User: The target is a tetratricopeptide repeat protein from an unclassified Mesorhizobium.

Target sequence: MGWALWEKNDCEAALTAMRKMSRIPSGAHRMVAGIHACLGNQREAKEALAVSLKDSPGDSISQQRKQWEKNYTAPGTLERWIGHMRFAGLPE

Starting minibinder: PPLTPAERRARLKERLADLAVRAGDAAEDTGSSAYASVQEQALFVLMQPPGEISLGAMRRKLERLERRAERLEAQ

Backbone model:
Amino acid sequence: MGWALWEKNDCEAALTAMRKMSRIPSGAHRMVAGIHACLGNQREAKEALAVSLKDSPGDSISQQRKQWEKNYTAPGTLERWIGHMRFAGLPE
Amino acid sequence: PPLTPAERRARLKERLADLAVRAGDAAEDTGSSAYASVQEQALFVLMQPPGEISLGAMRRKLERLERRAERLEAQ
Repeated sequence: MGWALWEKNDCEAALTAMRKMSRIPSGAHRMVAGIHACLGNQREAKEALAVSLKDSPGDSISQQRKQWEKNYTAPGTLERWIGHMRFAGLPE
Repeated sequence: PPLTPAERRARLKERLADLAVRAGDAAEDTGSSAYASVQEQALFVLMQPPGEISLGAMRRKLERLERRAERLEAQ
């Protein structure tokens, strides 16, 4: 019961942190998409990803795996991120 | 008075959120990809549920990111 609320609260805390910024750095729109994907907000995730892709038009699931695989060594952390990116509509 | 594991996790989450805000503002102010990377990693850790990352792993990642931010600020 409380564990599900903790999972939701973690992503809401990330969203709250993003909202405290005066502007979203160009590299951070992908994070906004991932945060909304975590919260189940598919429309918002897709919108943020579209902004991200305007700055990085060649981005893809393959590129995200390649970029982050050495930074995310815990077994589930990269695949969780990849799942968020798929939910938001990032192409393979 | 000792903190519970849940209270320790909440404190770490607060520190991660604060770091993400500071690093994001610094990235915008400087155009630095290094600050943007600190922000991304802090937010990524903050989003992990308790079963995906241990309290100790969370603390170690936070401390590494704080040290990196300190080095960037010293430039």

Every structure and binding outcome here is a computed estimate, presumably reasonable but never measured.

What does Phe44Met/Pro50Ala/Lys61Arg do to the binder?

Model: Predicted binding is about the same, so the starting design remains the incumbent. Phe44, in the binder's second helix, rests against target Tyr72, Thr77 and Trp81. Methionine keeps both aromatic partners and trades Thr77 for Trp68, suggesting that another sizeable hydrophobic side chain can serve. In the following loop, Ala50 loses proline's contact with target Trp6, while position 61 only grazes the target either way.

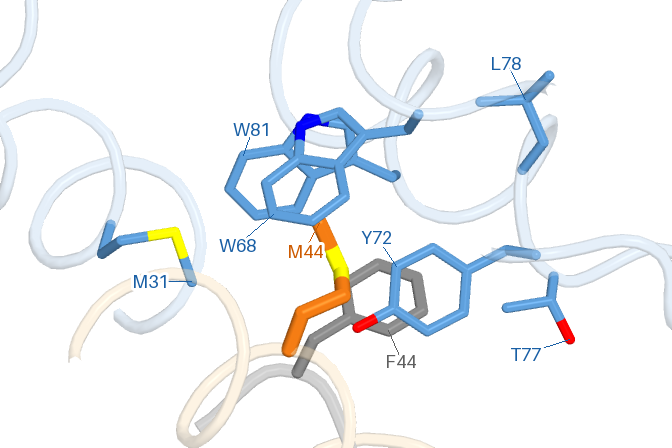
Phe44Met beside target Trp68, Tyr72 and Trp81, with the old side chain gray, the new one orange and target residues blue. In every panel, a dashed line is a polar contact in that particular model; the text follows the consensus of the predictions, so the two can differ.

User: What about Glu28Leu/Phe44Leu/Pro49Ala?

Model: This is a comparable predicted binder, and the incumbent stays. In the first helix, Leu28 gives up glutamate's salt bridge to target Arg23 but lies against Arg23 and Pro25. Leu44 fits among target Met31, Trp68, Tyr72 and Trp81, while Ala49 in the loop retains little contact. Gains and losses may cancel.

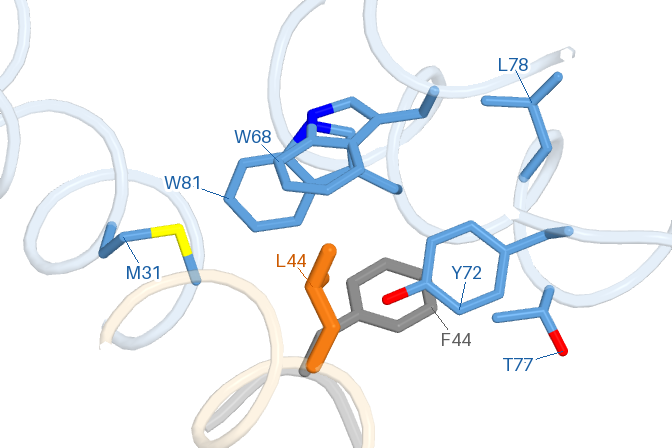
Phe44Leu among target Met31, Trp68, Tyr72 and Trp81.

User: And Leu46Lys/Gln48Thr/Lys61Gln?

Model: It is a poorer predicted binder, with no reliable placement on the target. Binder Gln48 and Lys61 make only glancing contacts in the incumbent, whereas Leu46 covers target Ala14. A charge on that nonpolar spot is a plausible cause, though the changes are not separated.

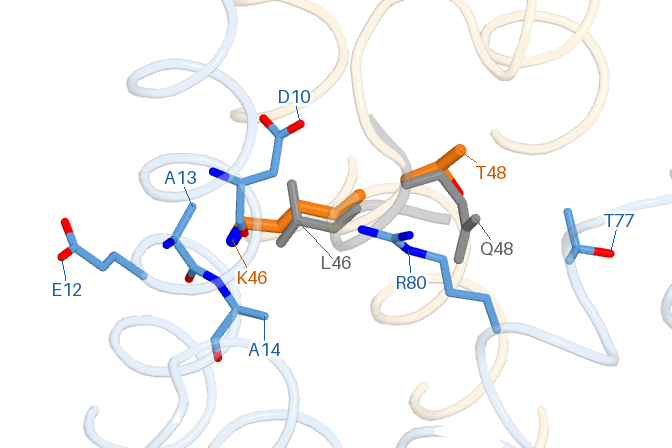
Gln48Thr and Leu46Lys, overlaid on the earlier pose, near target Ala14, Thr77 and Arg80.

User: How does Ala17Val/Glu28Tyr/Pro49Gln fare?

Model: It is a better predicted binder and becomes the incumbent. In the first helix, Val17 settles against target Ala13 and Ala17, where the binder's alanine hardly reaches. Tyr28 replaces the salt bridge with packing against target Arg23 and Pro25. Gln49 keeps contact with target Arg80, which gains a hydrogen bond from the binder's Met47 backbone. Fuller packing may explain the gain, but no single change can claim it.

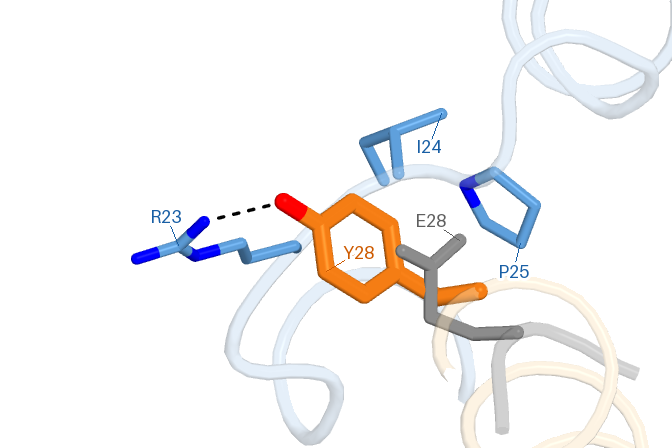
Glu28Tyr beside target Arg23, Ile24 and Pro25.

User: What happens with Lys13Asn/Tyr28Trp/Glu52Gln?

Model: The result is a poorer predicted binder. Neutral amides remove the salt bridges from binder Lys13 to target Asp10 and from binder Glu52, in the loop, to target Arg80. Trp28 adds contact with target Ile24, and binder Asp29 pairs with target Arg23, but these apparently do not compensate.

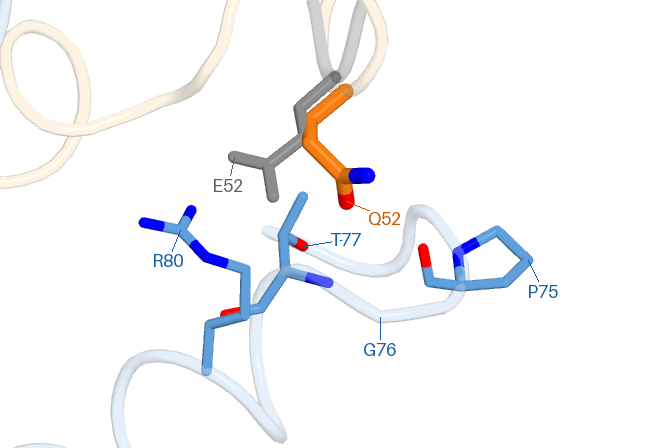
Glu52Gln near target Thr77 and Arg80.

User: And Lys13Arg/Val17Tyr/Leu46Ala?

Model: This candidate is a poorer predicted binder than the incumbent. Arg13 preserves the bridge to target Asp10, and Tyr17 adds a hydrogen bond to that residue's backbone. However, Ala46 no longer covers target Ala13 and Ala14, and binder Leu43 and Met47 lose some packing. Thinning the second helix's hydrophobic face may outweigh the additions.

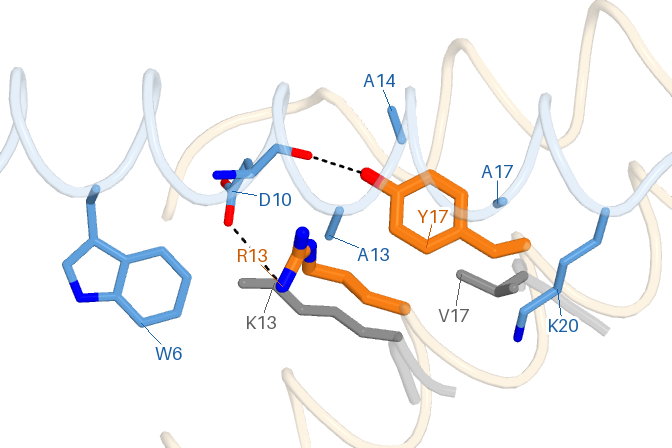
Val17Tyr and Lys13Arg near target Trp6, Asp10, Ala13 and Ala17.

User: What does Gln41Met/Leu46Phe/Gln49Lys do?

Model: It makes a poorer predicted binder. Met41 touches target Trp68 just as glutamine does, and Phe46 keeps target Ala14 but loses Ala13. Lys49 forms a salt bridge with target Glu7, yet sits close to the positive Arg80. Repulsion there could contribute, as could binder Val21 losing contact with target Ala17 and Lys20.

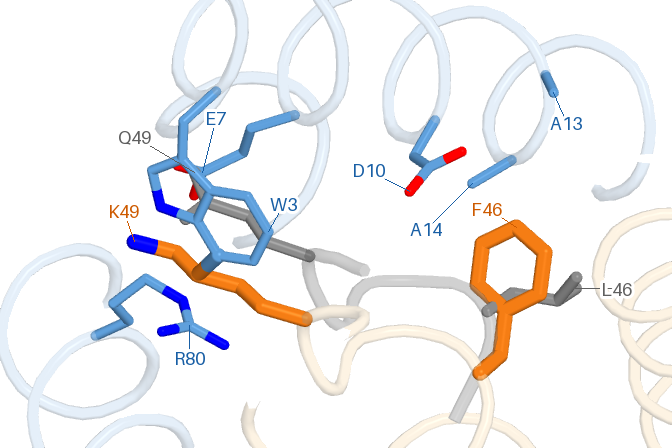
Leu46Phe and Gln49Lys near target Glu7, Ala13, Ala14 and Arg80.

User: What about Leu43Asn alone?

Model: That is a far poorer predicted binder, and no dependable pose emerges. Binder Leu43 nestles against target Ala14, Met18 and Met31. Asparagine is similarly branched, but its amide needs hydrogen-bond partners that these side chains hardly supply. This position appears to be a hydrophobic anchor.

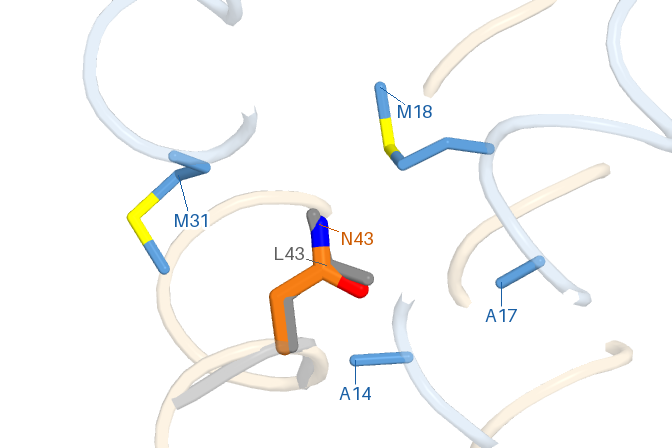
Leu43Asn, overlaid on the earlier pose, among target Ala14, Met18 and Met31.

User: And Met47Tyr?

Model: It gives a better predicted binder, which takes over as incumbent. Met47, at the end of the second helix, lies against target Cys11, Gly34, Ile35 and Trp81. Tyrosine keeps Cys11 and Trp81 and extends the packing to Cys38, Arg80 and His84. It also adds hydrogen bonds to His84 and the backbone of Arg80 and Trp81. The pocket seems to suit a ring with a polar tip.

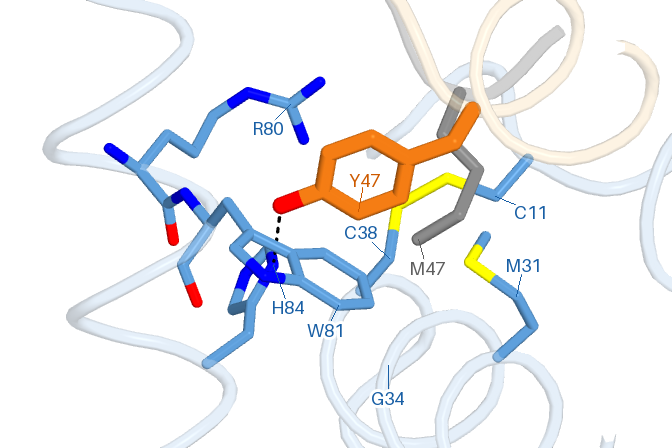
Met47Tyr among target Cys11, Cys38, Arg80, Trp81 and His84.

User: What does Gln49Pro do?

Model: It yields a far poorer predicted binder, without a trustworthy pose. In this incumbent, Gln49 hydrogen-bonds to the backbone of target Asp10 and lies against Asp10 and Arg80. Proline cannot donate that bond and restricts the loop. The starting design accommodates proline here, though, so the cost probably depends on the surrounding sequence.

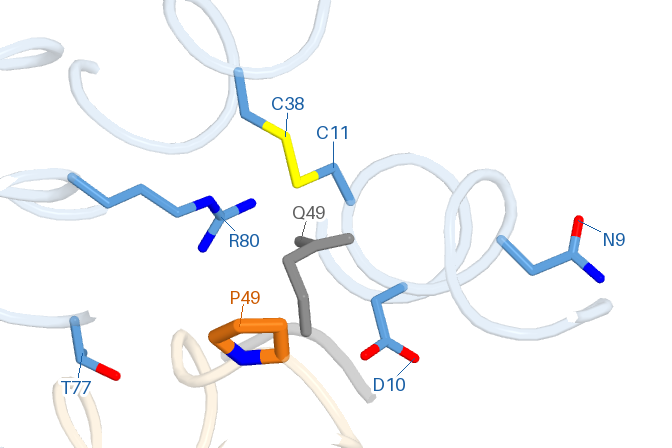
Gln49Pro near target Asp10, Cys11 and Arg80.

User: How about Gln49Pro/Glu52Ser/Ala74Arg?

Model: This too is a far poorer predicted binder. Pro49 touches target Arg80 but loses the bond to Asp10. Ser52 gives up glutamate's salt bridge to target Arg80, and binder Glu40 loses its links to target Arg30 and Gln67. Binder position 74, in the third helix, has no lasting contact either way. The lost polar contacts may contribute.

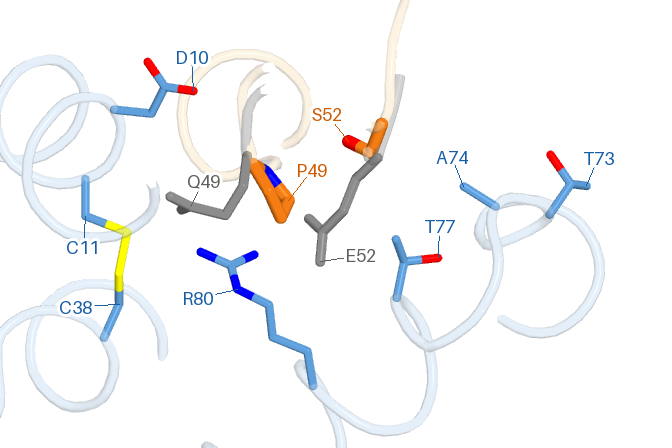
Gln49Pro and Glu52Ser near target Asp10, Ala74, Thr77 and Arg80.

User: And Gln39Ala/Glu40Thr/Gln49Pro?

Model: This is a far better predicted binder and the new incumbent. In the second helix, Ala39 mostly withdraws from target Met21 and Pro25, while Thr40 trades glutamate's links to target Arg30, Gln67 and Trp68 for packing on Met31. Binder Leu43 now also reaches target Met21 and Ile35, and Tyr28 hydrogen-bonds to target Arg23. Smaller side chains may let the helix seat more snugly. Pro49 still touches target Arg80. Since it fares badly alone, the changes at 39 and 40 appear decisive, though their shares are unknown.

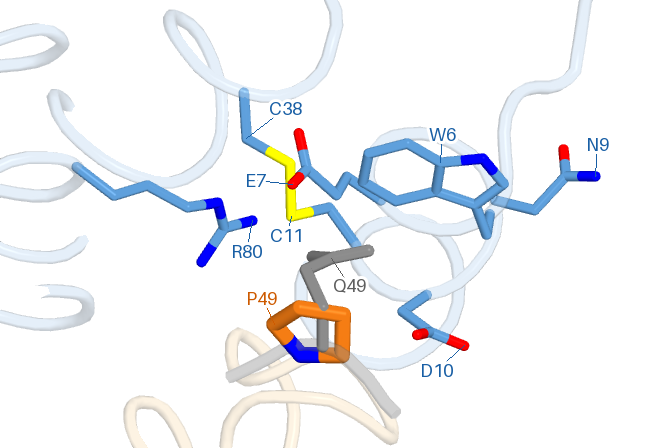
Gln49Pro beside target Asp10, Cys11 and Arg80.

User: What does Tyr28His do?

Model: Predicted binding is essentially unchanged, so tyrosine stays. Histidine still rests on target Arg23 but lacks the hydrogen bond to it, which suggests that bond is dispensable. Elsewhere, binder Asp25 bonds to target Ser22, and binder Arg9 loses its bridge to target Asp10.

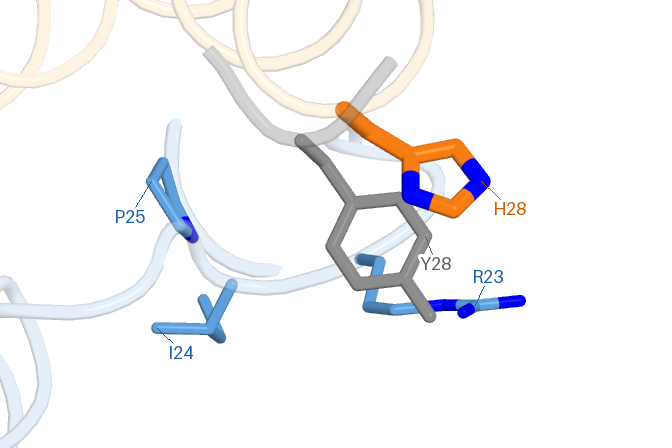
Tyr28His beside target Arg23, Ile24 and Pro25.

User: And Tyr28Glu/Leu43Met/Pro49Glu?

Model: A poorer predicted binder results. Met43 keeps target Met21 and Met31 but loses Ala14, Met18 and Ile35, so leucine's branched shape may matter. Glu49 pairs with target Arg80 while approaching the negative Asp10, and Glu28 touches target Arg23 and Pro25 without tyrosine's hydrogen bond. Any of these could contribute.

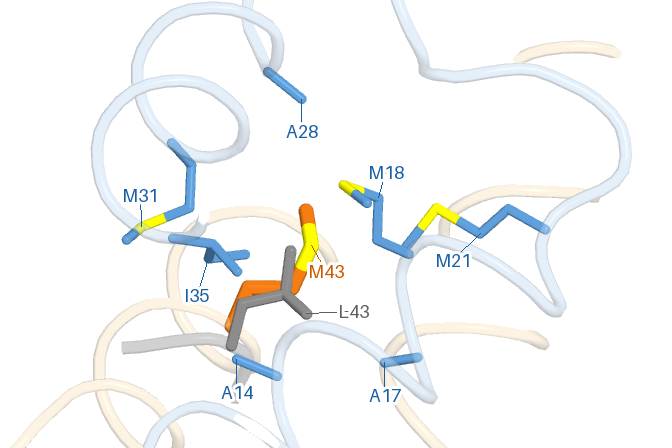
Leu43Met among target Ala14, Met18, Met21, Met31 and Ile35.

User: What about Asp25Asn/Leu43Ala/Leu46Phe?

Model: The candidate is a far poorer predicted binder, and its position on the target is uncertain. Alanine is probably too short to fill Leu43's pocket. The other changes affect binder Asp25, which bonds to the backbone of target Ser22, and Leu46, which covers target Ala13 and Ala14, so the blame may be shared.

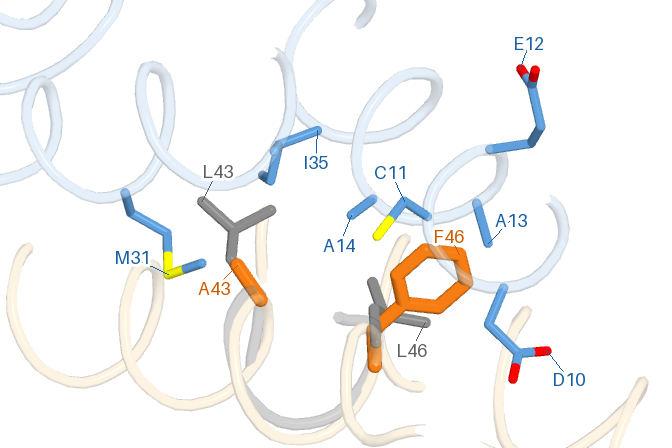
Leu43Ala and Leu46Phe, overlaid on the earlier pose, near target Ala13, Ala14, Met31 and Ile35.

User: How does Arg9Asn/Leu46Lys/Tyr47Asp fare?

Model: It is a far poorer predicted binder, with no convincing pose. Asn9 removes the charge that pairs with target Asp10, while Lys46 and Asp47 put charges where leucine and tyrosine pack. Burying a charge means stripping away its water, a likely penalty on this largely nonpolar surface.

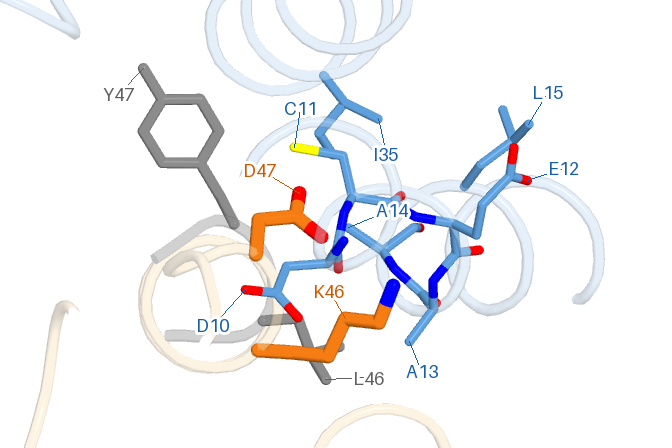
Tyr47Asp and Leu46Lys, overlaid on the earlier pose, near target Cys11, Ala13, Ala14 and Ile35.

User: And Val17Leu/Tyr28Gln/Tyr47Met?

Model: That combination is a far poorer predicted binder. Met47 contacts only target Cys11 and Ile35, giving up tyrosine's packing and hydrogen bonds around Arg80, Trp81 and His84. Leu17 loses target Ala13, and Gln28 loses the bond to target Arg23. Given tyrosine's earlier gain on its own, position 47 probably explains part of the drop.

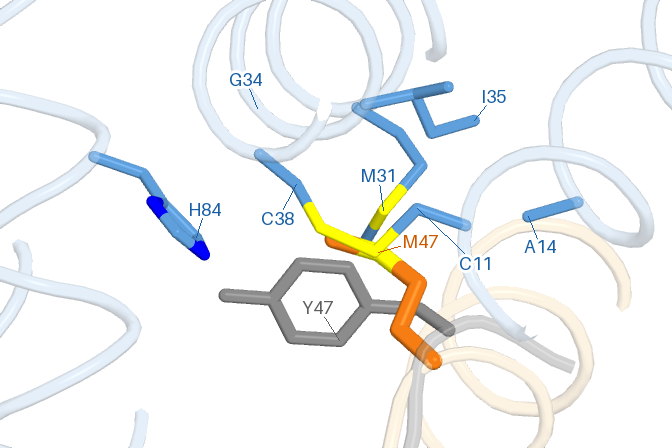
Tyr47Met among target Cys11, Ile35, Cys38 and His84.

User: What does Gly24Ser/Leu46Ile/Tyr47Asp do?

Model: It produces a far poorer predicted binder that finds no reliable pose. Binder Gly24 only skims target Met21, Arg23 and Pro25, and Ile46 remains hydrophobic, although it branches differently from leucine. Short, charged Asp47 in the tyrosine pocket is the likeliest cause, but it is not tested alone.

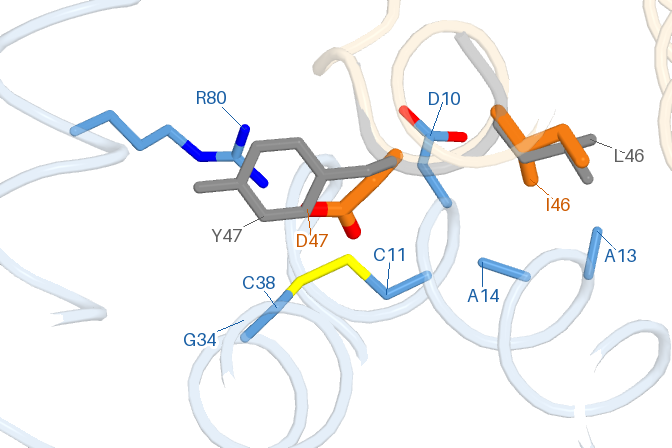
Tyr47Asp and Leu46Ile, overlaid on the earlier pose, near target Cys11, Ala14, Cys38 and Arg80.

User: Which design is best overall?

Model: The incumbent, carrying Ala17Val/Glu28Tyr/Gln39Ala/Glu40Thr/Met47Tyr, with position 49 back at its original proline. It is a far better predicted binder than the start, and its interface is modelled confidently.

Final sequence: PPLTPAERRARLKERLVDLAVRAGDAAYDTGSSAYASVATQALFVLYQPPGEISLGAMRRKLERLERRAERLEAQ

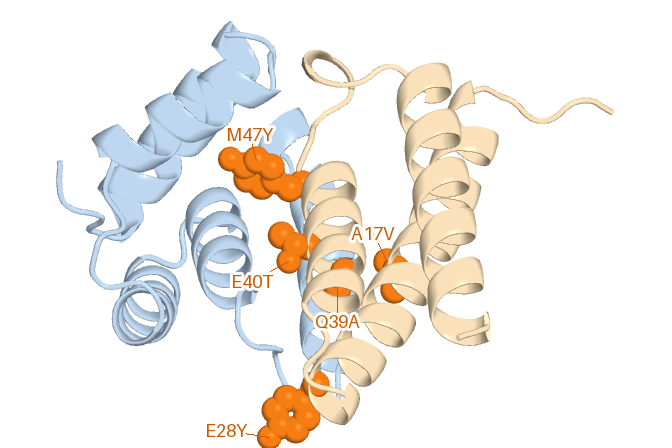
The final complex, with the target pale blue, the binder pale orange and side chains that differ from the start as orange spheres.

User: What does this target want from a binder?

Model: The predictions favor a closely fitting, hydrophobic second helix. Binder Leu43 fills the patch around target Met18, Met21 and Met31, while Tyr47 combines ring packing with hydrogen bonds near target Arg80 and His84. These have the clearest support from single changes. Leucine also looks preferable at 46, although its replacements always come with other changes. Position 44 appears to accept several sizeable hydrophobic side chains, and small residues at 39 and 40 are favored as a pair.

Around that core, the best design has valine at 17 against target Ala13 and Ala17, a ring at 28 against target Arg23, positive charges at 9 and 13 facing target Asp10, and Glu52 facing target Arg80.

The predictions argue against small or polar residues at 43 and charges at 46 or 47. Charge at 49 also looks risky, since both acidic and basic target residues lie nearby. Proline there accompanies both large predicted losses and a large gain, so it needs judging together with the rest of the sequence.